Changes to a minibinder against EvgA

The target is the DNA-binding transcriptional activator EvgA from Yokenella regensburgei.

Target sequence: MICVYVECNDYFSRVGLRFLLQSIFQESMLNGQLIAVHGMDKLAVADIVVVNFAPGEEFICHPEFLPCRPALLIGLMDEVRRERRDILPSCLRNMVFVQKTDKINRTVEKIKYALDNTDEVAPALSENVCCGCRHRTFSPQQKIIAQSLLEGQSVNMIASEMSLCHKTVSAHKRTIMEKFKLRNDLELFLFIKRLQMYYPAVISEFQL

Starting binder: GKSSKEPVTIDISPYQAFAQVLPPLPPGVEYDPETKTLTFKNEDDARRFLRSVLKQEFANAGKSDEDLEQLIDEVLAQ

The two are predicted to dock like this:
Amino acid sequence: MICVYVECNDYFSRVGLRFLLQSIFQESMLNGQLIAVHGMDKLAVADIVVVNFAPGEEFICHPEFLPCRPALLIGLMDEVRRERRDILPSCLRNMVFVQKTDKINRTVEKIKYALDNTDEVAPALSENVCCGCRHRTFSPQQKIIAQSLLEGQSVNMIASEMSLCHKTVSAHKRTIMEKFKLRNDLELFLFIKRLQMYYPAVISEFQL
Amino acid sequence: GKSSKEPVTIDISPYQAFAQVLPPLPPGVEYDPETKTLTFKNEDDARRFLRSVLKQEFANAGKSDEDLEQLIDEVLAQ
Repeated sequence: MICVYVECNDYFSRVGLRFLLQSIFQESMLNGQLIAVHGMDKLAVADIVVVNFAPGEEFICHPEFLPCRPALLIGLMDEVRRERRDILPSCLRNMVFVQKTDKINRTVEKIKYALDNTDEVAPALSENVCCGCRHRTFSPQQKIIAQSLLEGQSVNMIASEMSLCHKTVSAHKRTIMEKFKLRNDLELFLFIKRLQMYYPAVISEFQL
Repeated sequence: GKSSKEPVTIDISPYQAFAQVLPPLPPGVEYDPETKTLTFKNEDDARRFLRSVLKQEFANAGKSDEDLEQLIDEVLAQ
């Protein structure tokens, strides 16, 4: 019995992923059963974890994965960038990134390779794993700029409020986008919006 | 709504994993791999197919049959 946690509200994609995993495990296991588990409390105890990553989210700290010891941890992305593992946060070092638009054969190859190499046990994630972690952060000024952008303010309005010149605010915006590999203003806005919703400590000023 | 006797077409291109691992189609269902669309003879056939494909994932998610029918309504309204 194999428990699969899936963070995906697109039920058709869940069906496709379940069939894919079932096929892979039937080749490797004669009587393996896949059982989907739901709810955030199941994340830490699942045998297989599948989570979706919006652009930029692969660069922030994901403390929810620190207690996880799955045999397979899969990150679904719209575009997989060739980032070296030493550039990504330590909590994601064992994650297999799969591009949603990849051909099925490539996805299967990545998953089979990861399953065949799970005997390389990543050390249980400990408090020490975060030492030297390469997760990316916002400076205090960048947090203010990000919140102002989320509120719909223009660069000119932000510059006026922060008593900074327009060029300085634009440079901070560009630095944020380069830091999190965001290609355009839509990706930046959606990234900030999702951080406010799911990872507020990353982007919030510490106001009480 | 009421059952329709007109052909029903569903665009599955947004569901790339599903489109790549498509289950065997019932008789009378046509699939166009270029447009990634499924064409059913009528709405009842489309609903039956969608139920058969999605029922297990909804049960696994603890969702009711009413939740499943709501999603099916949304898919057919696209």

All structures and binding effects here are computed predictions, and none is a measurement.

1. Q56E. Binder Q56, in helix 2, hydrogen-bonds to target R18. Here the change is predicted to keep binding about steady. E56 forms a salt bridge with that arginine, and binder N60 adds a hydrogen bond to the backbone of target A36. Trading one polar contact for another apparently gains little, so the starting binder remains the parent.

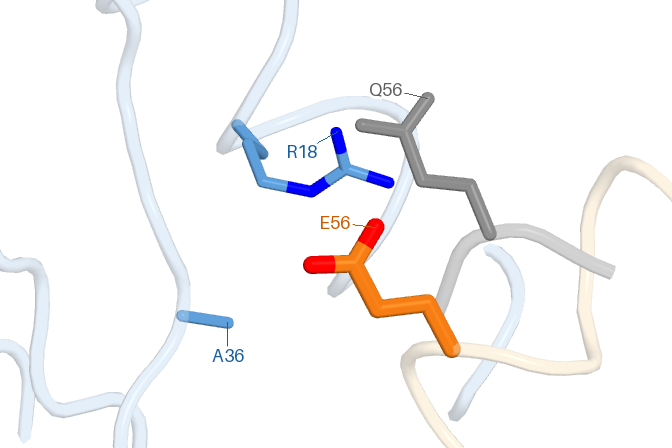
Q56E near target R18 and A36, with the old side chain gray, the new one orange and target residues blue. Each close-up shows one of several predicted models, with close polar atoms joined by dashes; the description keeps to bonds found in a majority of the models.

2. E57N. Binder E57, in helix 2, lies against target R14 and V15 and forms salt bridges with R14 and R18. Modeling suggests that the binder loses affinity. No reliable pose emerges, but a neutral asparagine cannot supply the charge pairing, which may explain the loss.

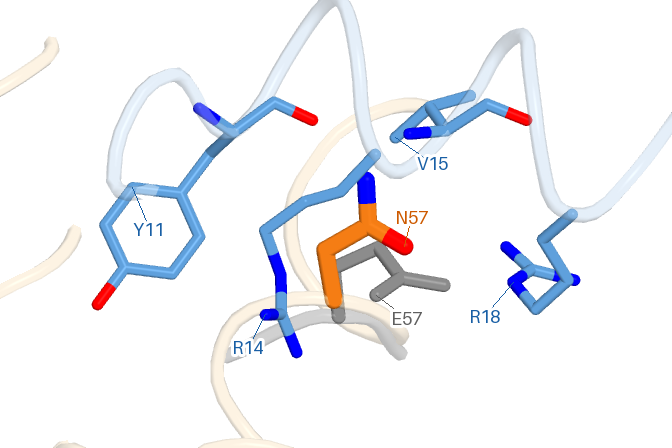
E57N laid onto the earlier pose, beside target R14, V15 and R18.

3. A17G+L50F+F58L+L71T. A17 in helix 1 grazes target S13 and G16. L50 in helix 2 touches target F12, while F58 (helix 2) and L71 (helix 3) touch target Y11. This design is predicted to bind worse, and its placement is uncertain. Shrinking two side chains around that tyrosine could be costly, as could putting glycine in a helix.

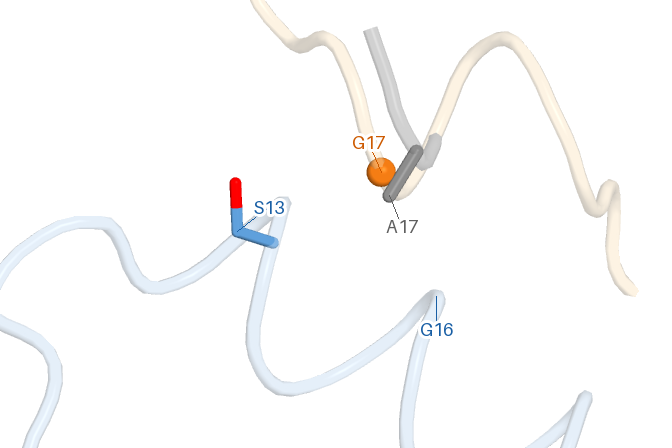
A17G beside target S13 and G16.

4. Q20Y+E57W. Q20, in helix 1, hydrogen-bonds to the backbone of target D102 and I104, and E57 pairs with target R14 and R18. The predicted interaction suffers, with no dependable pose. Aromatic rings replace polar groups at two separate anchoring points, and either substitution might be responsible.

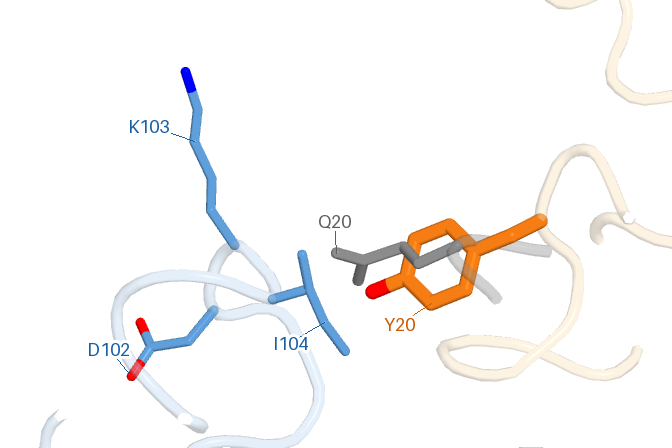
Q20Y laid onto the earlier pose, near target D102, K103 and I104.

5. N60A+L71Y. N60, in helix 2, touches target A36 and makes a backbone hydrogen bond with H38, while L71 rests on target Y11. The modeled interaction gains strength, making this the new parent. A60 contacts target A36 and V37, and Y71 spans target Y11 and F12. Binder F18 also moves from target F12 and V15 to L17, L20 and L76. Fuller coverage of the aromatic pair may help, though neither change is tested alone.

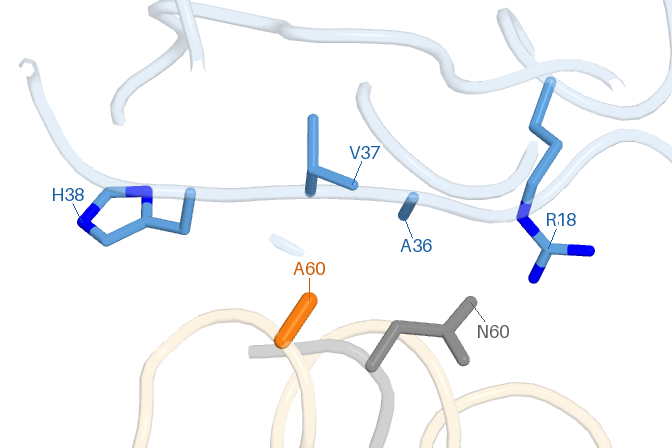
N60A near target A36, V37 and H38.

6. Q56F+E57W+A61F. All three sit in helix 2, where Q56 and E57 engage target R18, E57 also pairs with R14, and A61 touches H38. Here predicted binding stays about level, and the parent is kept. The binder docks differently, with F56 on target S13, G16 and L17, W57 on F12, V15, G16 and F19, and F61 just brushing F19. New hydrophobic contacts may offset the lost salt bridges.

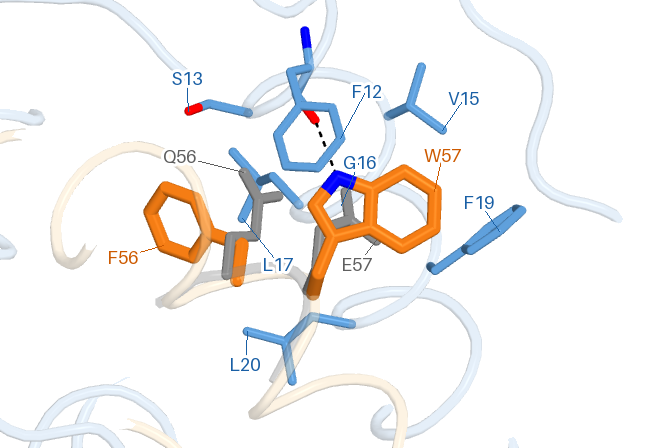
E57W and Q56F by target F12, G16, L17 and F19, with the old binder laid onto the new pose.

7. E57D. The parent's glutamate bridges target R14 and R18 and leans on V15. Modeling suggests that shortening it costs affinity. No trustworthy pose is available. The charge is unchanged, so aspartate may lack the reach needed in this parent.

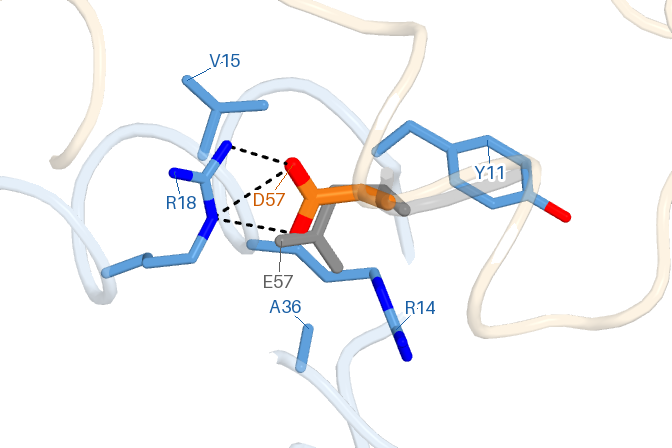
E57D beside target R14, V15 and R18.

8. P24S+E57Y+V75I. Loop residue P24 has no consistent contact, E57 pairs with target R14 and R18, and V75 in helix 3 touches target F12. This design is predicted to bind far worse and finds no clear pose. Losing the acid is a plausible contributor, but a looser loop or crowding from isoleucine could also matter.

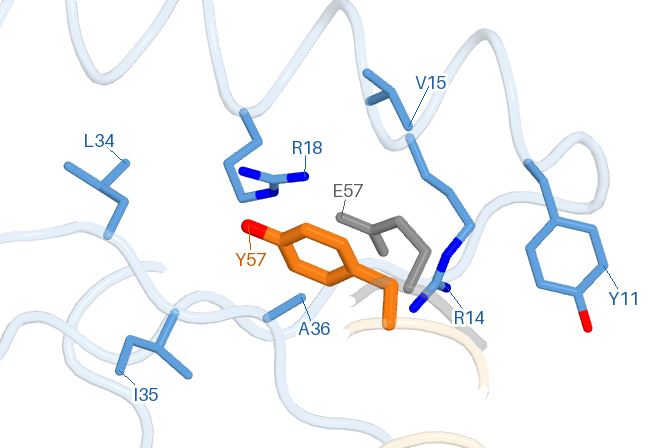
E57Y laid onto the earlier pose, near target R14, V15 and R18.

9. Q56H+E57S+F58W. These helix 2 neighbors contact target R18 (Q56), both R14 and R18 (E57), and Y11 (F58). The predicted interaction suffers badly, and the binder cannot be placed with confidence. I would suspect disruption of the arginine contacts, possibly compounded by the bulkier tryptophan.

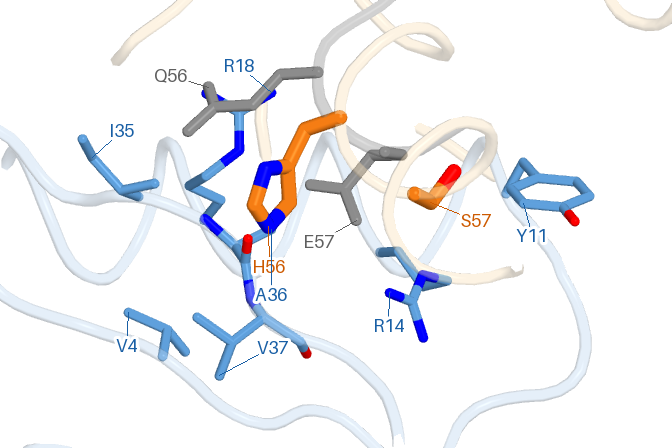
E57S and Q56H laid onto the earlier pose, near target R14, R18 and A36.

10. A61R+K63A+Y71M. A61 touches target H38, loop residue K63 skims target Y11, and Y71 covers target Y11 and F12. The modeled interaction is much weaker than the parent's. Without a reliable pose the cause is unclear, but R61 would put positive charge near target R14, and methionine gives up an aromatic ring.

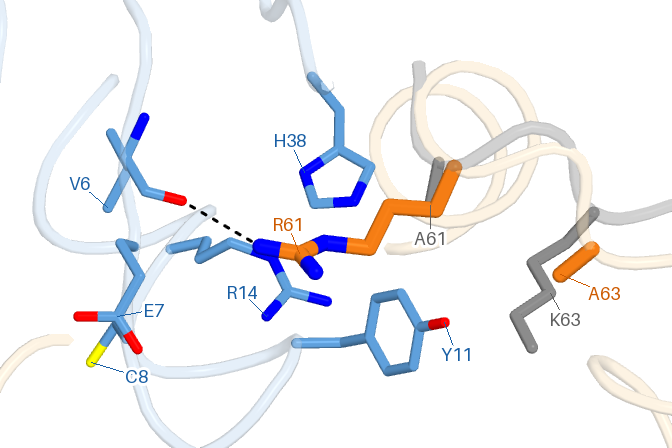
A61R and K63A near target Y11, R14 and H38.

11. L54F. In the parent, this helix 2 leucine touches only target Y11. Here the change raises predicted binding, and it is carried forward. F54 reaches target Y11, F12 and V15, so the larger ring probably fills this hydrophobic patch better. In helix 1, binder A17 gains target G16 and L17, and binder F18 returns to target F12.

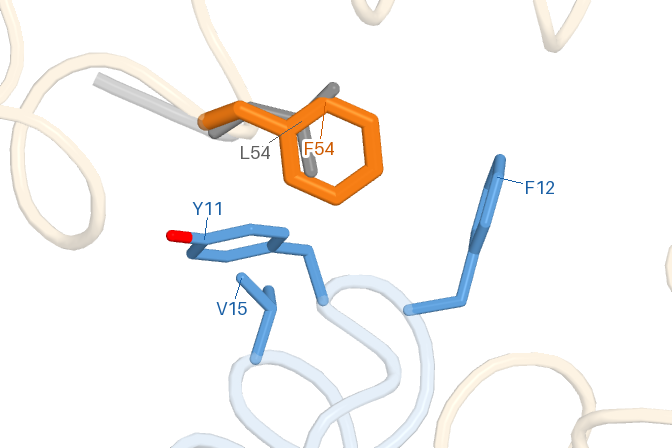
L54F against target Y11, F12 and V15.

12. F18S. Binder F18, in helix 1, lies on target F12, V15 and G16. Modeling suggests that the binder loses affinity. The pose shifts, with S18 touching target C8 and hydrogen-bonding to D10 and S13. Those polar contacts apparently do not make up for removing a large hydrophobic side chain.

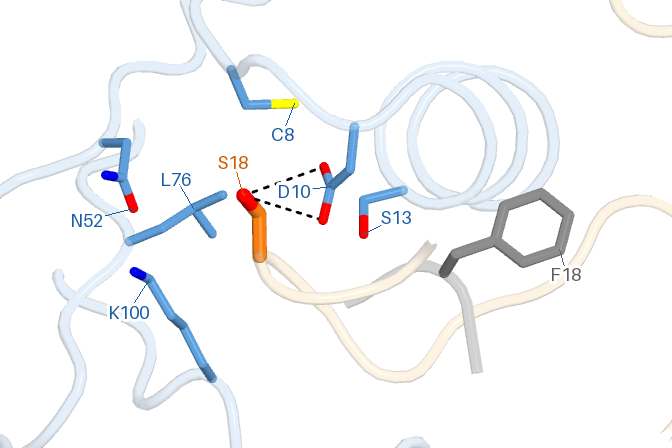
F18S near target C8, D10 and S13, with the old binder laid onto the new pose.

13. F54L+A61L. F54 covers target Y11, F12 and V15, and A61 touches target H38. This design is predicted to bind worse. L54 loses target V15, although L61 adds target Y11 and R14. Since L54F helps on its own in design 11, reversing it is the likeliest cause.

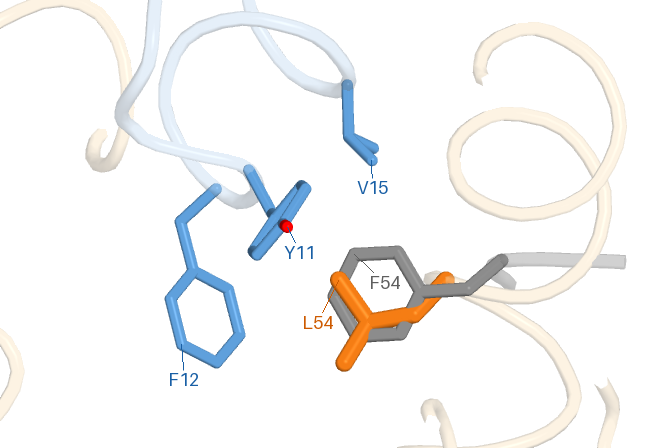
F54L beside target Y11, F12 and V15.

14. Y15H+D45I+A61D. Loop residue Y15 touches target D10 and F12, D45 in helix 2 has no regular contact, and A61 rests on target H38. The predicted interaction benefits, and this design becomes the parent. H15 keeps both contacts and adds a hydrogen bond to target D10. D61 hydrogen-bonds to target Y11 and forms a salt bridge with R14, while I45 stays off the interface. The added polar pairing is a reasonable explanation, though the credit cannot be divided.

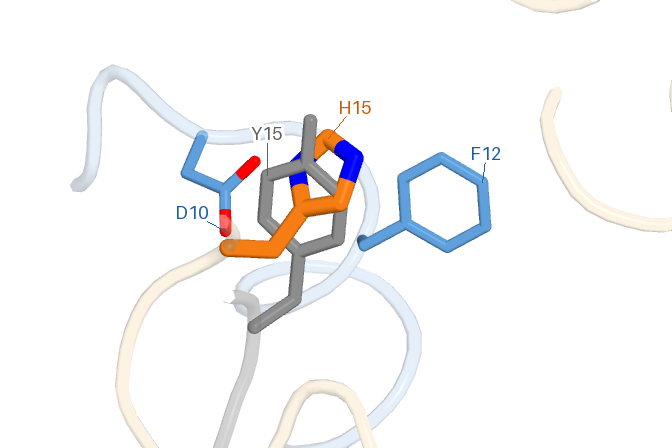
Y15H by target D10 and F12, with the old binder laid onto the new pose.

15. K2P+A17L+A19R+E57D. K2, in the N-terminal loop, makes no lasting contact. In helix 1, A17 meets target S13 and K100, and A19 touches target F12. E57 contacts target Y11, R14, V15 and A36 and pairs with R18. The modeled interaction gains strength over the parent, so all four changes are kept. In a shifted pose, D57 bridges both target arginines, binder L17 lies on target G16 and L17, and binder Q16 hydrogen-bonds to the backbone of target T101 and D102. P2 and R19 have no stable contacts. E57D alone lowers predicted binding in design 7, so its effect seems to depend on the surrounding residues and pose.

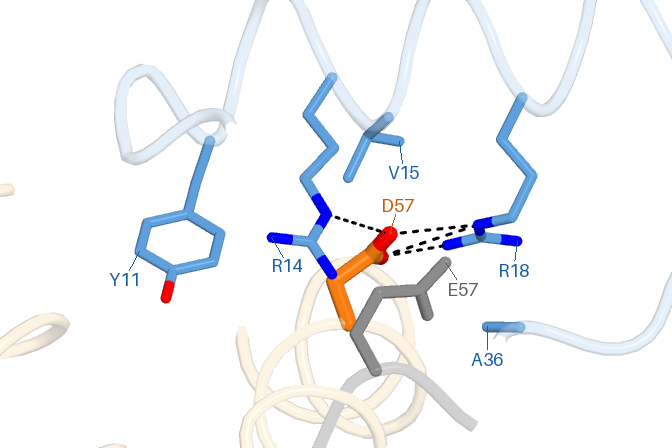
E57D near target Y11, R14 and R18.

16. H15F+V21H+P23M+K63I. H15 touches target F12, and V21 in helix 1 sits among target G16, F19, L20 and I104. In the loops, P23 touches target F19 and K63 hydrogen-bonds to target Y11. Here predicted binding drops sharply. F15 adds target D10, but H21 keeps only target F19 and L20, M23 loses contact, and I63 gives up the hydrogen bond. Binder Q16 and Q20 each lose a bond to the target backbone. Histidine may fit this hydrophobic site poorly, though several losses coincide.

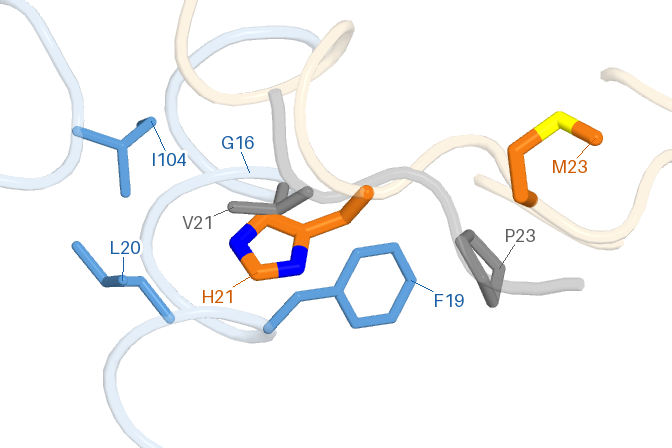
V21H and P23M near target G16, F19, L20 and I104.

17. F18I+V21I+F58W+D61E. Binder F18 covers target F12 and V15, V21 contacts target G16, F19, L20 and I104, F58 touches target Y11, and D61 engages target Y11 and R14. Modeling suggests a large loss of affinity. W58 and E61 keep the old partners, but I18 touches only target G16, and I21 only target L20 and I104. Binder Q16 also loses its bonds to target T101 and D102. Poorer seating of helix 1 is my best guess.

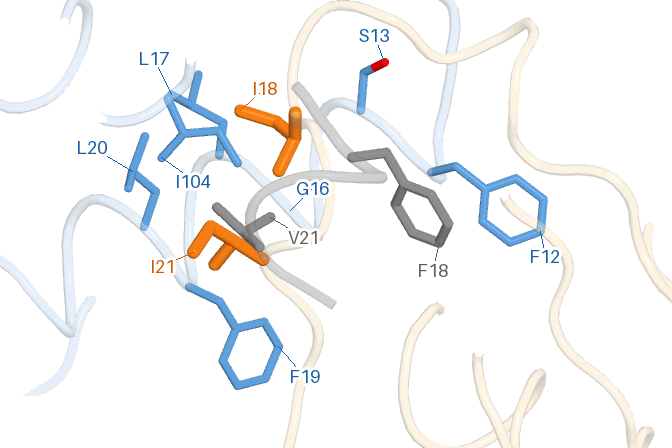
V21I and F18I near target F12, G16, L20 and I104.

Design 15 is the best overall, with a confidently modeled interface and far better predicted binding than the start. It carries K2P+Y15H+A17L+A19R+D45I+L54F+E57D+N60A+A61D+L71Y.

Final binder: GPSSKEPVTIDISPHQLFRQVLPPLPPGVEYDPETKTLTFKNEDIARRFLRSVFKQDFAADGKSDEDLEQYIDEVLAQ

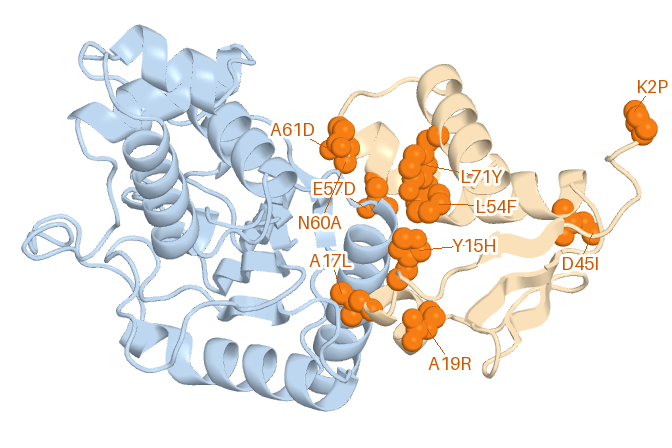
The final complex, with the target pale blue, the binder pale orange and side chains that differ from the start as orange spheres.

The predictions favor aromatic coverage of target Y11, F12 and V15, supplied by binder F18, F54, F58 and Y71. Single changes support phenylalanine at 18 and 54 most directly. Beside that patch, they favor acids at binder 57 and 61 facing target R14 and R18, with the preferred length at 57 depending on context. Glutamine and glutamate score alike at 56 in the starting binder.

Along helix 1, the best model uses binder L17 and a compact V21 on the surface formed by target G16, L17, F19, L20 and I104. Binder Q16 and Q20 hydrogen-bond to the backbone of target T101, D102 and I104.

The predictions argue against shrinking binder 18 or 54 and against neutralizing 57, which breaks even only in a different docking mode. Arginine at 61, tryptophan at 58 and larger residues at 21 also look risky, although each appears only alongside other changes.